# Nanobody mutations against a PepSY domain-containing protein

The target is a PepSY domain-containing protein from Alphaproteobacteria.

Target sequence: MRKSLAILFLFATLGATGLARADEDDCTVPMAQWQPREAVQRVAAEQGVTVRRIKIDDGCYQINGRDASGRKVEIKVNPQTLEVIDIEYDD

Starting nanobody, numbered sequentially along the chain: QVQLQESGGGLVQPGGSLRLSCAASGDISSIQLIGWYRQSPGKQRELVATILLLGGLSHVYSVKGRFTISRENAKNAWYLQMNSLKPEDTGVYYCHALQGRKRHSWGQGTQVTVSS

Predicted structure:
Amino acid sequence: MRKSLAILFLFATLGATGLARADEDDCTVPMAQWQPREAVQRVAAEQGVTVRRIKIDDGCYQINGRDASGRKVEIKVNPQTLEVIDIEYDD
Amino acid sequence: QVQLQESGGGLVQPGGSLRLSCAASGDISSIQLIGWYRQSPGKQRELVATILLLGGLSHVYSVKGRFTISRENAKNAWYLQMNSLKPEDTGVYYCHALQGRKRHSWGQGTQVTVSS
Repeated sequence: MRKSLAILFLFATLGATGLARADEDDCTVPMAQWQPREAVQRVAAEQGVTVRRIKIDDGCYQINGRDASGRKVEIKVNPQTLEVIDIEYDD
Repeated sequence: QVQLQESGGGLVQPGGSLRLSCAASGDISSIQLIGWYRQSPGKQRELVATILLLGGLSHVYSVKGRFTISRENAKNAWYLQMNSLKPEDTGVYYCHALQGRKRHSWGQGTQVTVSS
């Protein structure tokens, strides 16, 4: 609720917690500039990744799948340039 | 930590070729991806090519067909072959490495100038 967010308290709280808040989305691409999901699937296939799911995380596409050795992997890509931002193995 | 050092930049005429080198040292075994980026004056840094090390294999991606990224025989060196160069390719070229846990390392950059 807007009142329970207490703009006065929430503003002050956010300001105080701002000391620890340096987080930003990994990607800041306007939606109009996003490549279609099919392009992401092609990039994954070119990298030998068997795709289970493509989702949106931190403003980026995230490919969940398995690499050529069968390991579970999460690959985050920029939705406009399709460049790899991060790779996490989900063992 | 990984340390990266570029070399091979310089002045070249339009239509010429240039081969950039990136030497890596330090925690090489943690490298998941090596990339080449470029930055022209007044523009944002943009991706040129990558080699992704995934599943025990190397996966090559290049934005332009005139540019090819490669690795020399399991060495800790990567190359960017640039052919049919145009004045628009002028800029500072940076080597980049992605390690696990979003750790990114950048070289100092090497200037490439394509001019008549």

All structures and binding outcomes here are computed predictions, not laboratory measurements.

## G55D and L98I

Do G55D and L98I give the binder better predicted affinity than its template, the starting design?

No, predicted affinity is poorer. In the template, the backbone of binder Gly55 in CDR2 hydrogen-bonds to target Asp67, while Leu98 in CDR3 rests against target Asp86 and Ile87. The variant has no reliable modelled position on the target. A side chain at 55 may disturb the loop, but either mutation could be responsible.

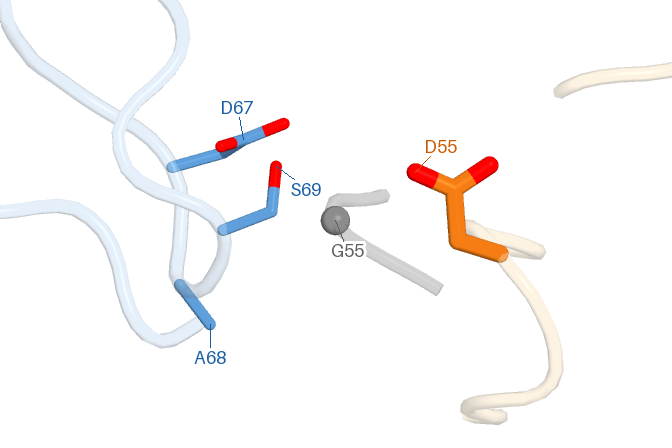
G55D is overlaid on the template's pose near target Asp67, Ala68 and Ser69, with the old residue gray, the new one orange and target residues blue. Dashes in these pictures mark polar contacts in a single prediction; the text follows the consensus of the predictions, so the two can differ.

## G55Y

Is G55Y an upgrade?

No, it is a predicted downgrade. With tyrosine replacing the glycine that bonds to target Asp67, no convincing complex forms. This single mutation suggests that the loop needs glycine's small size or backbone freedom here.

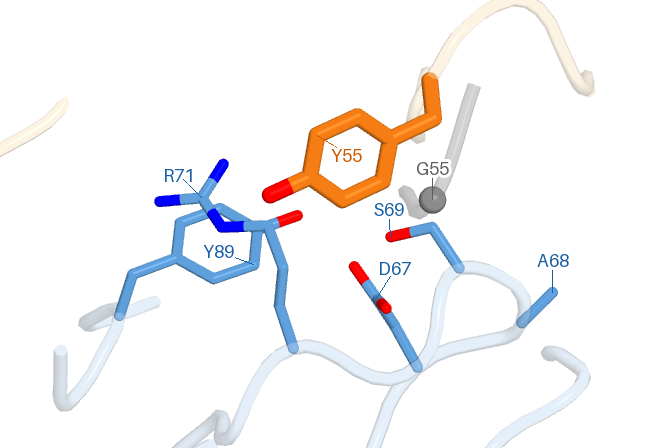
G55Y is overlaid on the template's pose beside target Asp67, Arg71 and Tyr89.

## L54I

How does L54I affect recognition of the target?

Recognition is predicted to suffer. Binder Leu54 in CDR2 lies against target Asp67, whereas the isoleucine variant cannot be placed with confidence. The two side chains are similar in size and hydrophobicity, so isoleucine's branching nearer the backbone may be the difficulty.

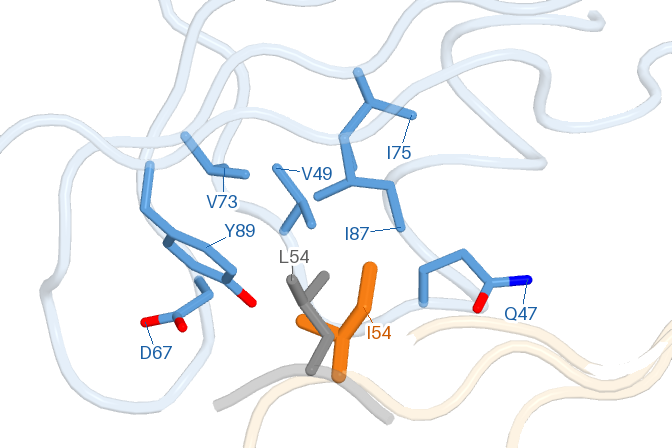
L54I is shown with target Val49, Asp67, Ile87 and Tyr89.

## L54F and L98P

What is the binding outcome of L54F with L98P?

Predicted binding is impaired. The template's two leucines meet target Asp67 from position 54 and Asp86 and Ile87 from position 98, and the variant offers no dependable pose for comparison. Phenylalanine adds bulk and proline restricts the backbone, so either could upset the fit.

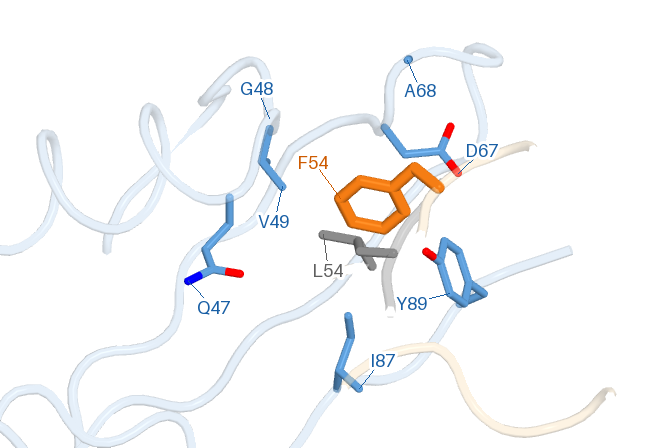
L54F is shown among target Gln47, Asp67, Ala68 and Tyr89.

## L54Y

Is the L54Y variant predicted to bind less well than the template?

Yes, weaker binding is predicted. Replacing the leucine beside target Asp67 with tyrosine leaves the binder's placement uncertain. A rigid aromatic ring may fit poorly here, even with a hydroxyl available for hydrogen bonding.

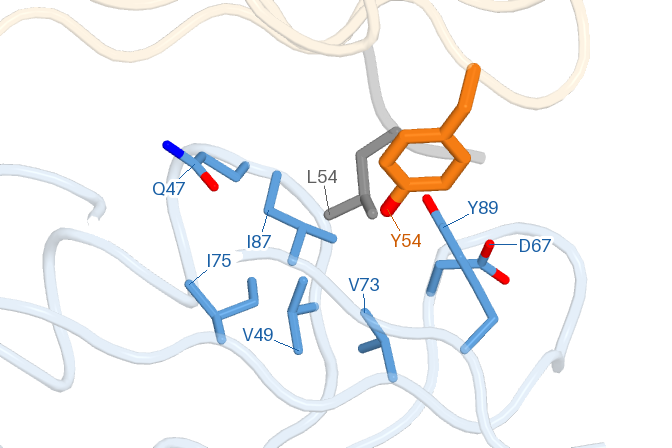
L54Y is shown with target Asp67, Val73, Ile75 and Tyr89.

## L52G and L53P

Do L52G and L53P give better computed affinity than the template has?

No, computed affinity is poorer. In CDR2, Leu52 sits against target Gln47 and Ile87, while Leu53 only grazes target Tyr89. The variant finds no trustworthy binding arrangement. Lost packing at 52 or a proline-distorted loop could explain this, but the pair does not separate them.

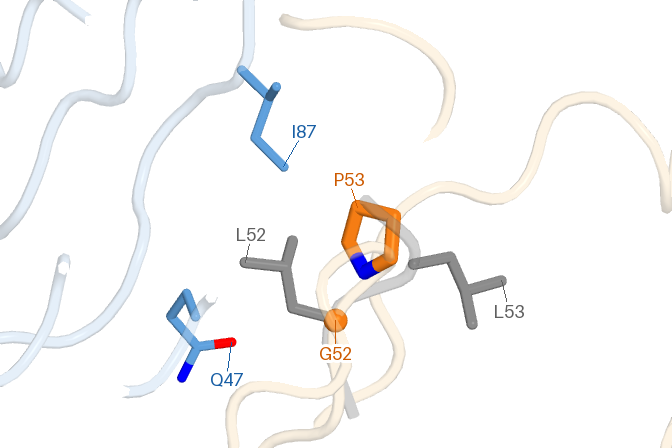
L52G and L53P are overlaid on the template's pose near target Gln47 and Ile87.

## L52I and G55D

Is L52I with G55D an upgrade?

No, the prediction is a downgrade. The mutations alter both the leucine touching target Gln47 and Ile87 and the glycine bonded to target Asp67, and no clear pose emerges. That fits a preference for Gly55, although isoleucine may contribute.

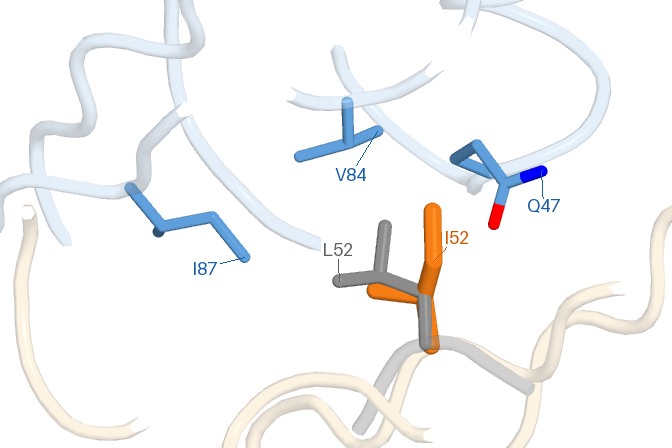
L52I is overlaid on the template's pose beside target Gln47, Val84 and Ile87.

## H59Q

Could you help me understand what H59Q does to recognition?

Modelled recognition suffers. Binder His59 in CDR2 leans on target Gln47 and hydrogen-bonds to its backbone. Glutamine can also form hydrogen bonds, yet the variant cannot be positioned reliably, suggesting that the ring's shape or bonding geometry matters in this template.

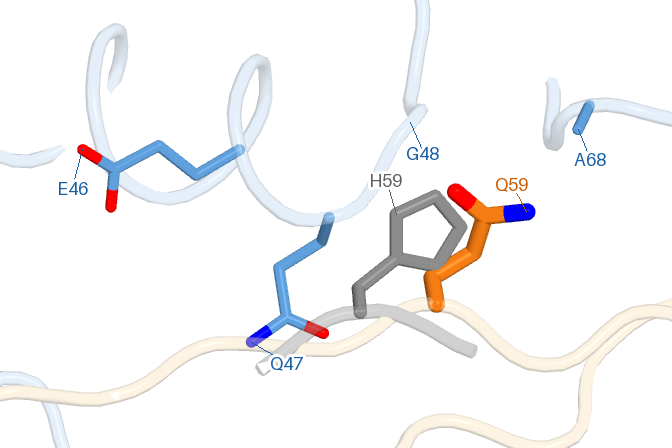
H59Q is shown with target Glu46, Gln47 and Gly48.

## T50N

How would you characterise the binding outcome of T50N?

Predicted binding improves, and this variant becomes the template. Binder Thr50 in CDR2 has no consistent target contact, whereas Asn50 hydrogen-bonds to target Gln47 through both backbone and side chain. Amides can donate and accept hydrogen bonds, which probably makes the two good partners.

The binder also shifts. Its Leu33 gains contact with target Ile87, Leu54 meets target Ala68, and the Leu52 backbone bonds to Gln47. Binder Gly55 loses its bond to target Asp67, and His59 no longer leans on Gln47.

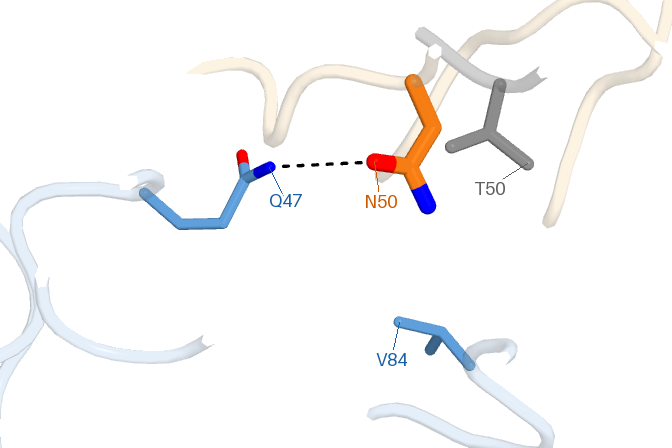
T50N is shown beside target Gln47 and Val84.

## L54R

Would one expect L54R to weaken binding relative to the template?

No, better binding is expected, and L54R is carried forward. Leu54 rests against target Asp67 and Ala68. Arg54 instead forms a salt bridge with target Asp91 and a backbone hydrogen bond to target Arg71, which may outweigh having two positive charges close together.

Elsewhere, binder Leu52 gains packing against target Ile87 and Leu57 against target Gln47, while Gly55 bonds backbone to backbone with target Ala68. A salt bridge from binder Lys64 to target Glu46 is lost.

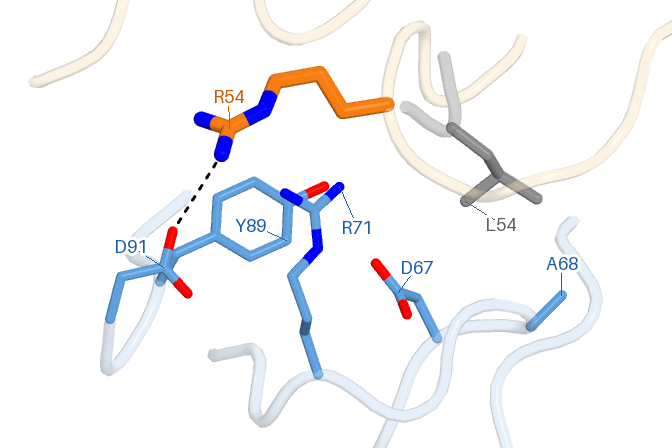
L54R is shown with target Asp67, Ala68, Arg71 and Asp91.

## R54P

Does R54P raise predicted affinity above the template's?

No, predicted affinity falls. Proline lies against target Tyr89 but gives up arginine's links to target Asp91 and Arg71, and the bond from binder Gly55 to target Ala68 disappears. A hydrogen bond gained between framework Tyr37 and target Glu83 apparently does not compensate.

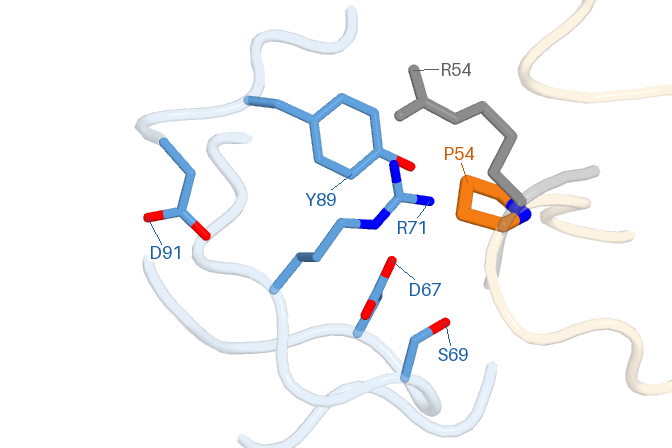
R54P is shown with target Arg71, Tyr89 and Asp91.

## R54Q

Is R54Q an upgrade?

No, it is a computed downgrade. Glutamine touches target Asp67 and Ala68 and bonds to the backbones of Ala68 and Ser69, while binder Lys64 regains its bridge to target Glu46. However, arginine's bonds are gone, as are the Gly55 backbone bond and binder Leu57's packing against target Gln47 and Ala68. A neutral polar group seems an incomplete substitute for the positive charge.

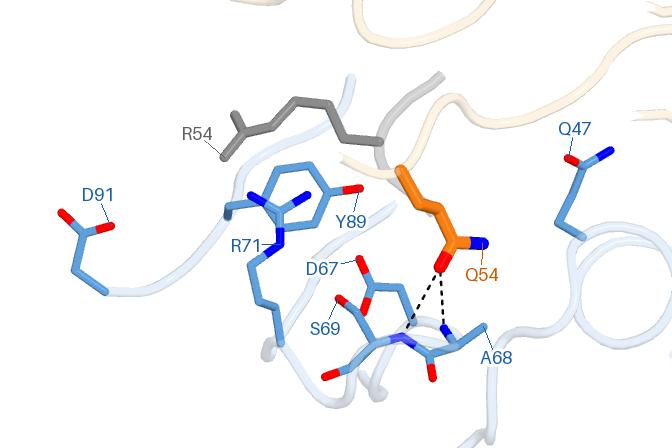
R54Q is shown with target Asp67, Ala68, Ser69 and Asp91.

## L57A and K102R

What effect do L57A and K102R have on recognition?

Recognition is predicted to improve, and both join the template. In CDR2, Leu57 presses against target Gln47 and Ala68, whereas alanine only brushes Glu46 and Gln47. In CDR3, Arg102 keeps lysine's salt bridge to target Asp26 and trades a backbone hydrogen bond to target Asp86 for a second bridge, still near the positive target Lys76. Its broad charged group plausibly suits this acidic pair.

The pose shifts, adding hydrogen bonds from binder Tyr37, Gly56 and Ser58 to target Glu83, Gln47 and Glu46, respectively. Backbone bonds from binder Asn50, Leu52 and Gly55 are lost. Neither mutation can be credited alone.

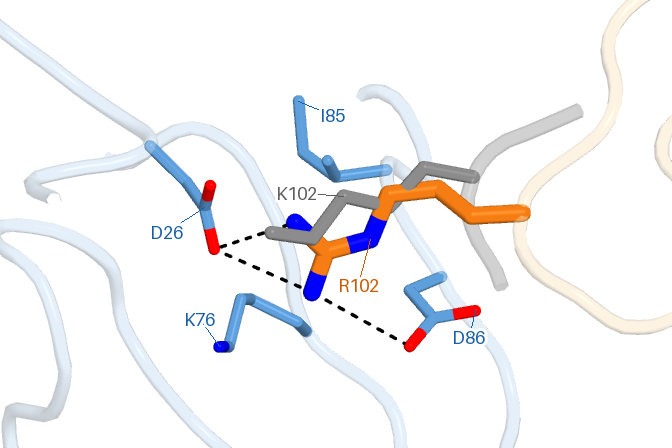
K102R is shown with target Asp26, Lys76 and Asp86.

## R102I

How does binding fare with R102I?

Predicted binding is severely impaired. Arg102 bridges target Asp26 and Asp86, while isoleucine can pair with neither charge, and no credible complex remains. The attraction to these acids probably matters much more than any repulsion from target Lys76.

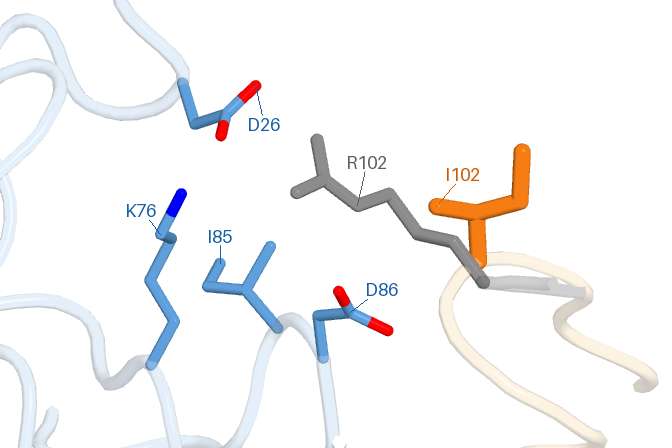
R102I is overlaid on the template's pose near target Asp26, Lys76 and Asp86.

## L53V

Is weaker binding predicted with L53V?

No, comparable binding is predicted, and the template keeps Leu53. Neither leucine nor valine makes a lasting target contact at this CDR2 position, which probably explains why shortening the side chain matters so little.

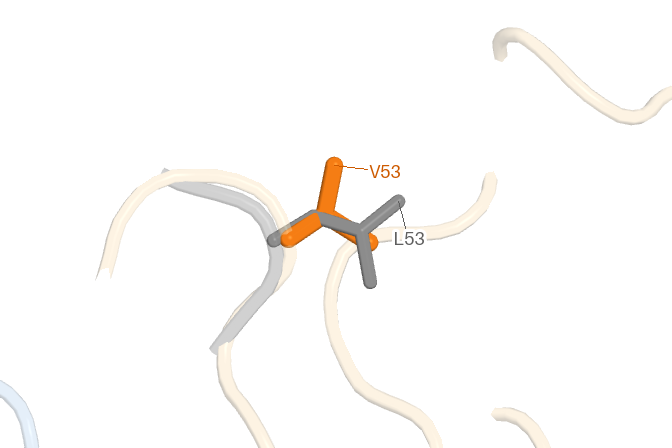
L53V is shown with no target residue close enough to draw.

## S58Y and R101G

Do S58Y and R101G give better predicted affinity than the template has?

Yes, predicted affinity is better, and both are kept. In CDR2, Ser58 bonds to target Glu46 and touches Gln47. Tyrosine gives up that bond but lies against Val43 and Gln47, perhaps covering this target helix more effectively. Binder Gln32 gains a bond to the backbone of target Ile87, while Arg54 loses contact with target Tyr89.

Neither residue at 101 in CDR3 steadily touches the target. Glycine could still alter the loop, so the gain cannot be assigned to tyrosine alone.

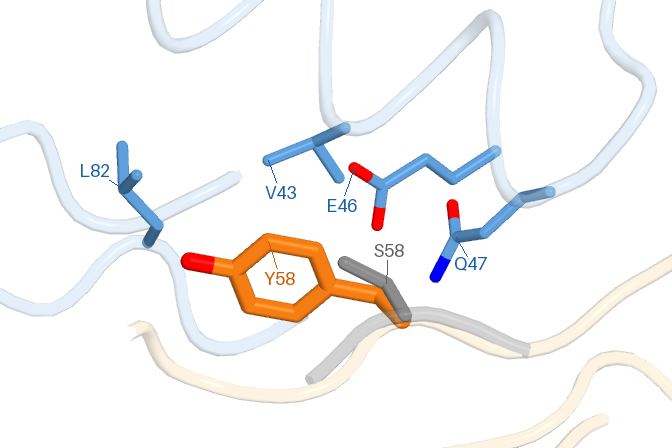
S58Y is shown with target Val43, Glu46 and Gln47.

## G56S

Is G56S an upgrade?

No, it is more of a sidegrade in the predictions, so Gly56 stays. Serine preserves this CDR2 position's backbone bond with target Gln47 and adds a bond to the backbone of target Glu46, which binder Tyr58 now also touches. The contacts do not explain why these additions bring no clear benefit.

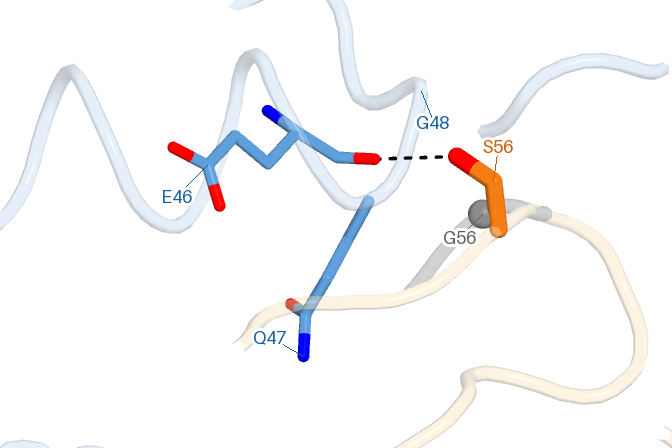
G56S is shown beside target Glu46, Gln47 and Gly48.

## L33N and H104Y

Could you explain how L33N and H104Y affect recognition?

Predicted recognition suffers greatly. Leu33 in CDR1 nestles against target Val84 and Ile87, while His104 in CDR3 touches target Ile85 and bonds to its backbone. The variant has no well-defined pose. Polar asparagine may suit the hydrophobic patch poorly, and tyrosine may not reproduce histidine's bond, but their separate effects are unknown.

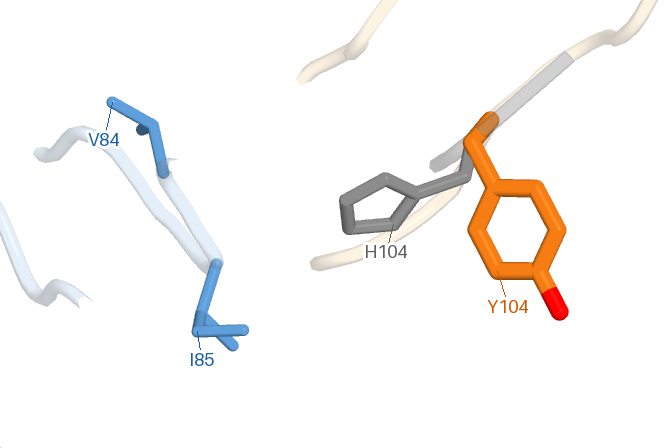
H104Y is overlaid on the template's pose beside target Val84 and Ile85.

## Q32L and L52M

How would you characterise binding with Q32L and L52M?

Predicted binding is essentially unchanged, and neither is kept. In CDR1, Leu32 retains glutamine's packing against target Ile87 but loses the bond to its backbone and the contact with target Tyr89. Where Leu52 touches only target Gln47, methionine also reaches Val49, Ile75 and Ile87. Gains at one position may offset losses at the other.

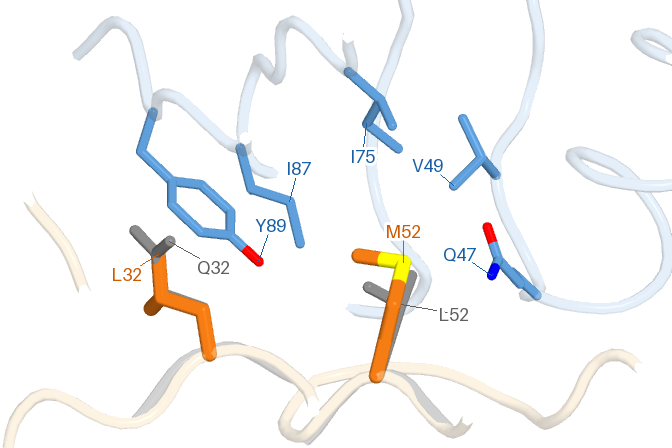
L52M and Q32L are shown with target Gln47, Val49, Ile75, Ile87 and Tyr89.

## What does this target want from a binder?

The best design carries T50N, L54R, L57A, S58Y, R101G and K102R. It has a confidently modelled interface and is predicted to bind far better than the starting nanobody.

Final sequence: QVQLQESGGGLVQPGGSLRLSCAASGDISSIQLIGWYRQSPGKQRELVANILLRGGAYHVYSVKGRFTISRENAKNAWYLQMNSLKPEDTGVYYCHALQGGRRHSWGQGTQVTVSS

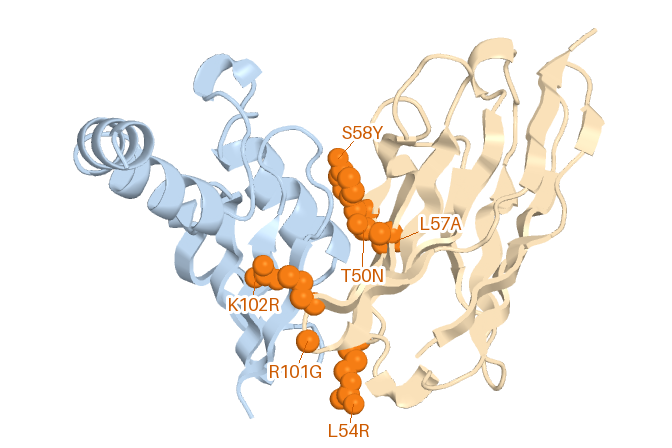
The final complex shows the target in pale blue and the binder in pale orange, with side chains that differ from the start as orange spheres.

Around target Val43, Glu46 and Gln47, the predictions favor hydrogen bonds combined with packing. Binder Asn50 supplies an amide, Gly56 a backbone bond and Lys64 a salt bridge, while Leu52 and Tyr58 cover the helix.

Along target residues 83 to 89, they favor hydrophobic binder leucines at 33, 47 and 98, flanked by hydrogen bonds from Gln32, Tyr37 and His104. They also favor arginine at 102, between target Asp26 and Asp86, and at 54, although the latter's bridge to target Asp91 is absent from the final model.

The predictions argue most strongly against isoleucine at 102 and against L33N combined with H104Y. They also disfavor trading Arg54 for proline or glutamine and, in the starting design, replacing Gly55, making H59Q, or putting isoleucine or an aromatic ring at 54. Every variant that introduces proline fares worse, though only R54P tests it alone. L53V, G56S and the Q32L and L52M pair are tolerated, but extra contacts alone do not ensure better predicted binding.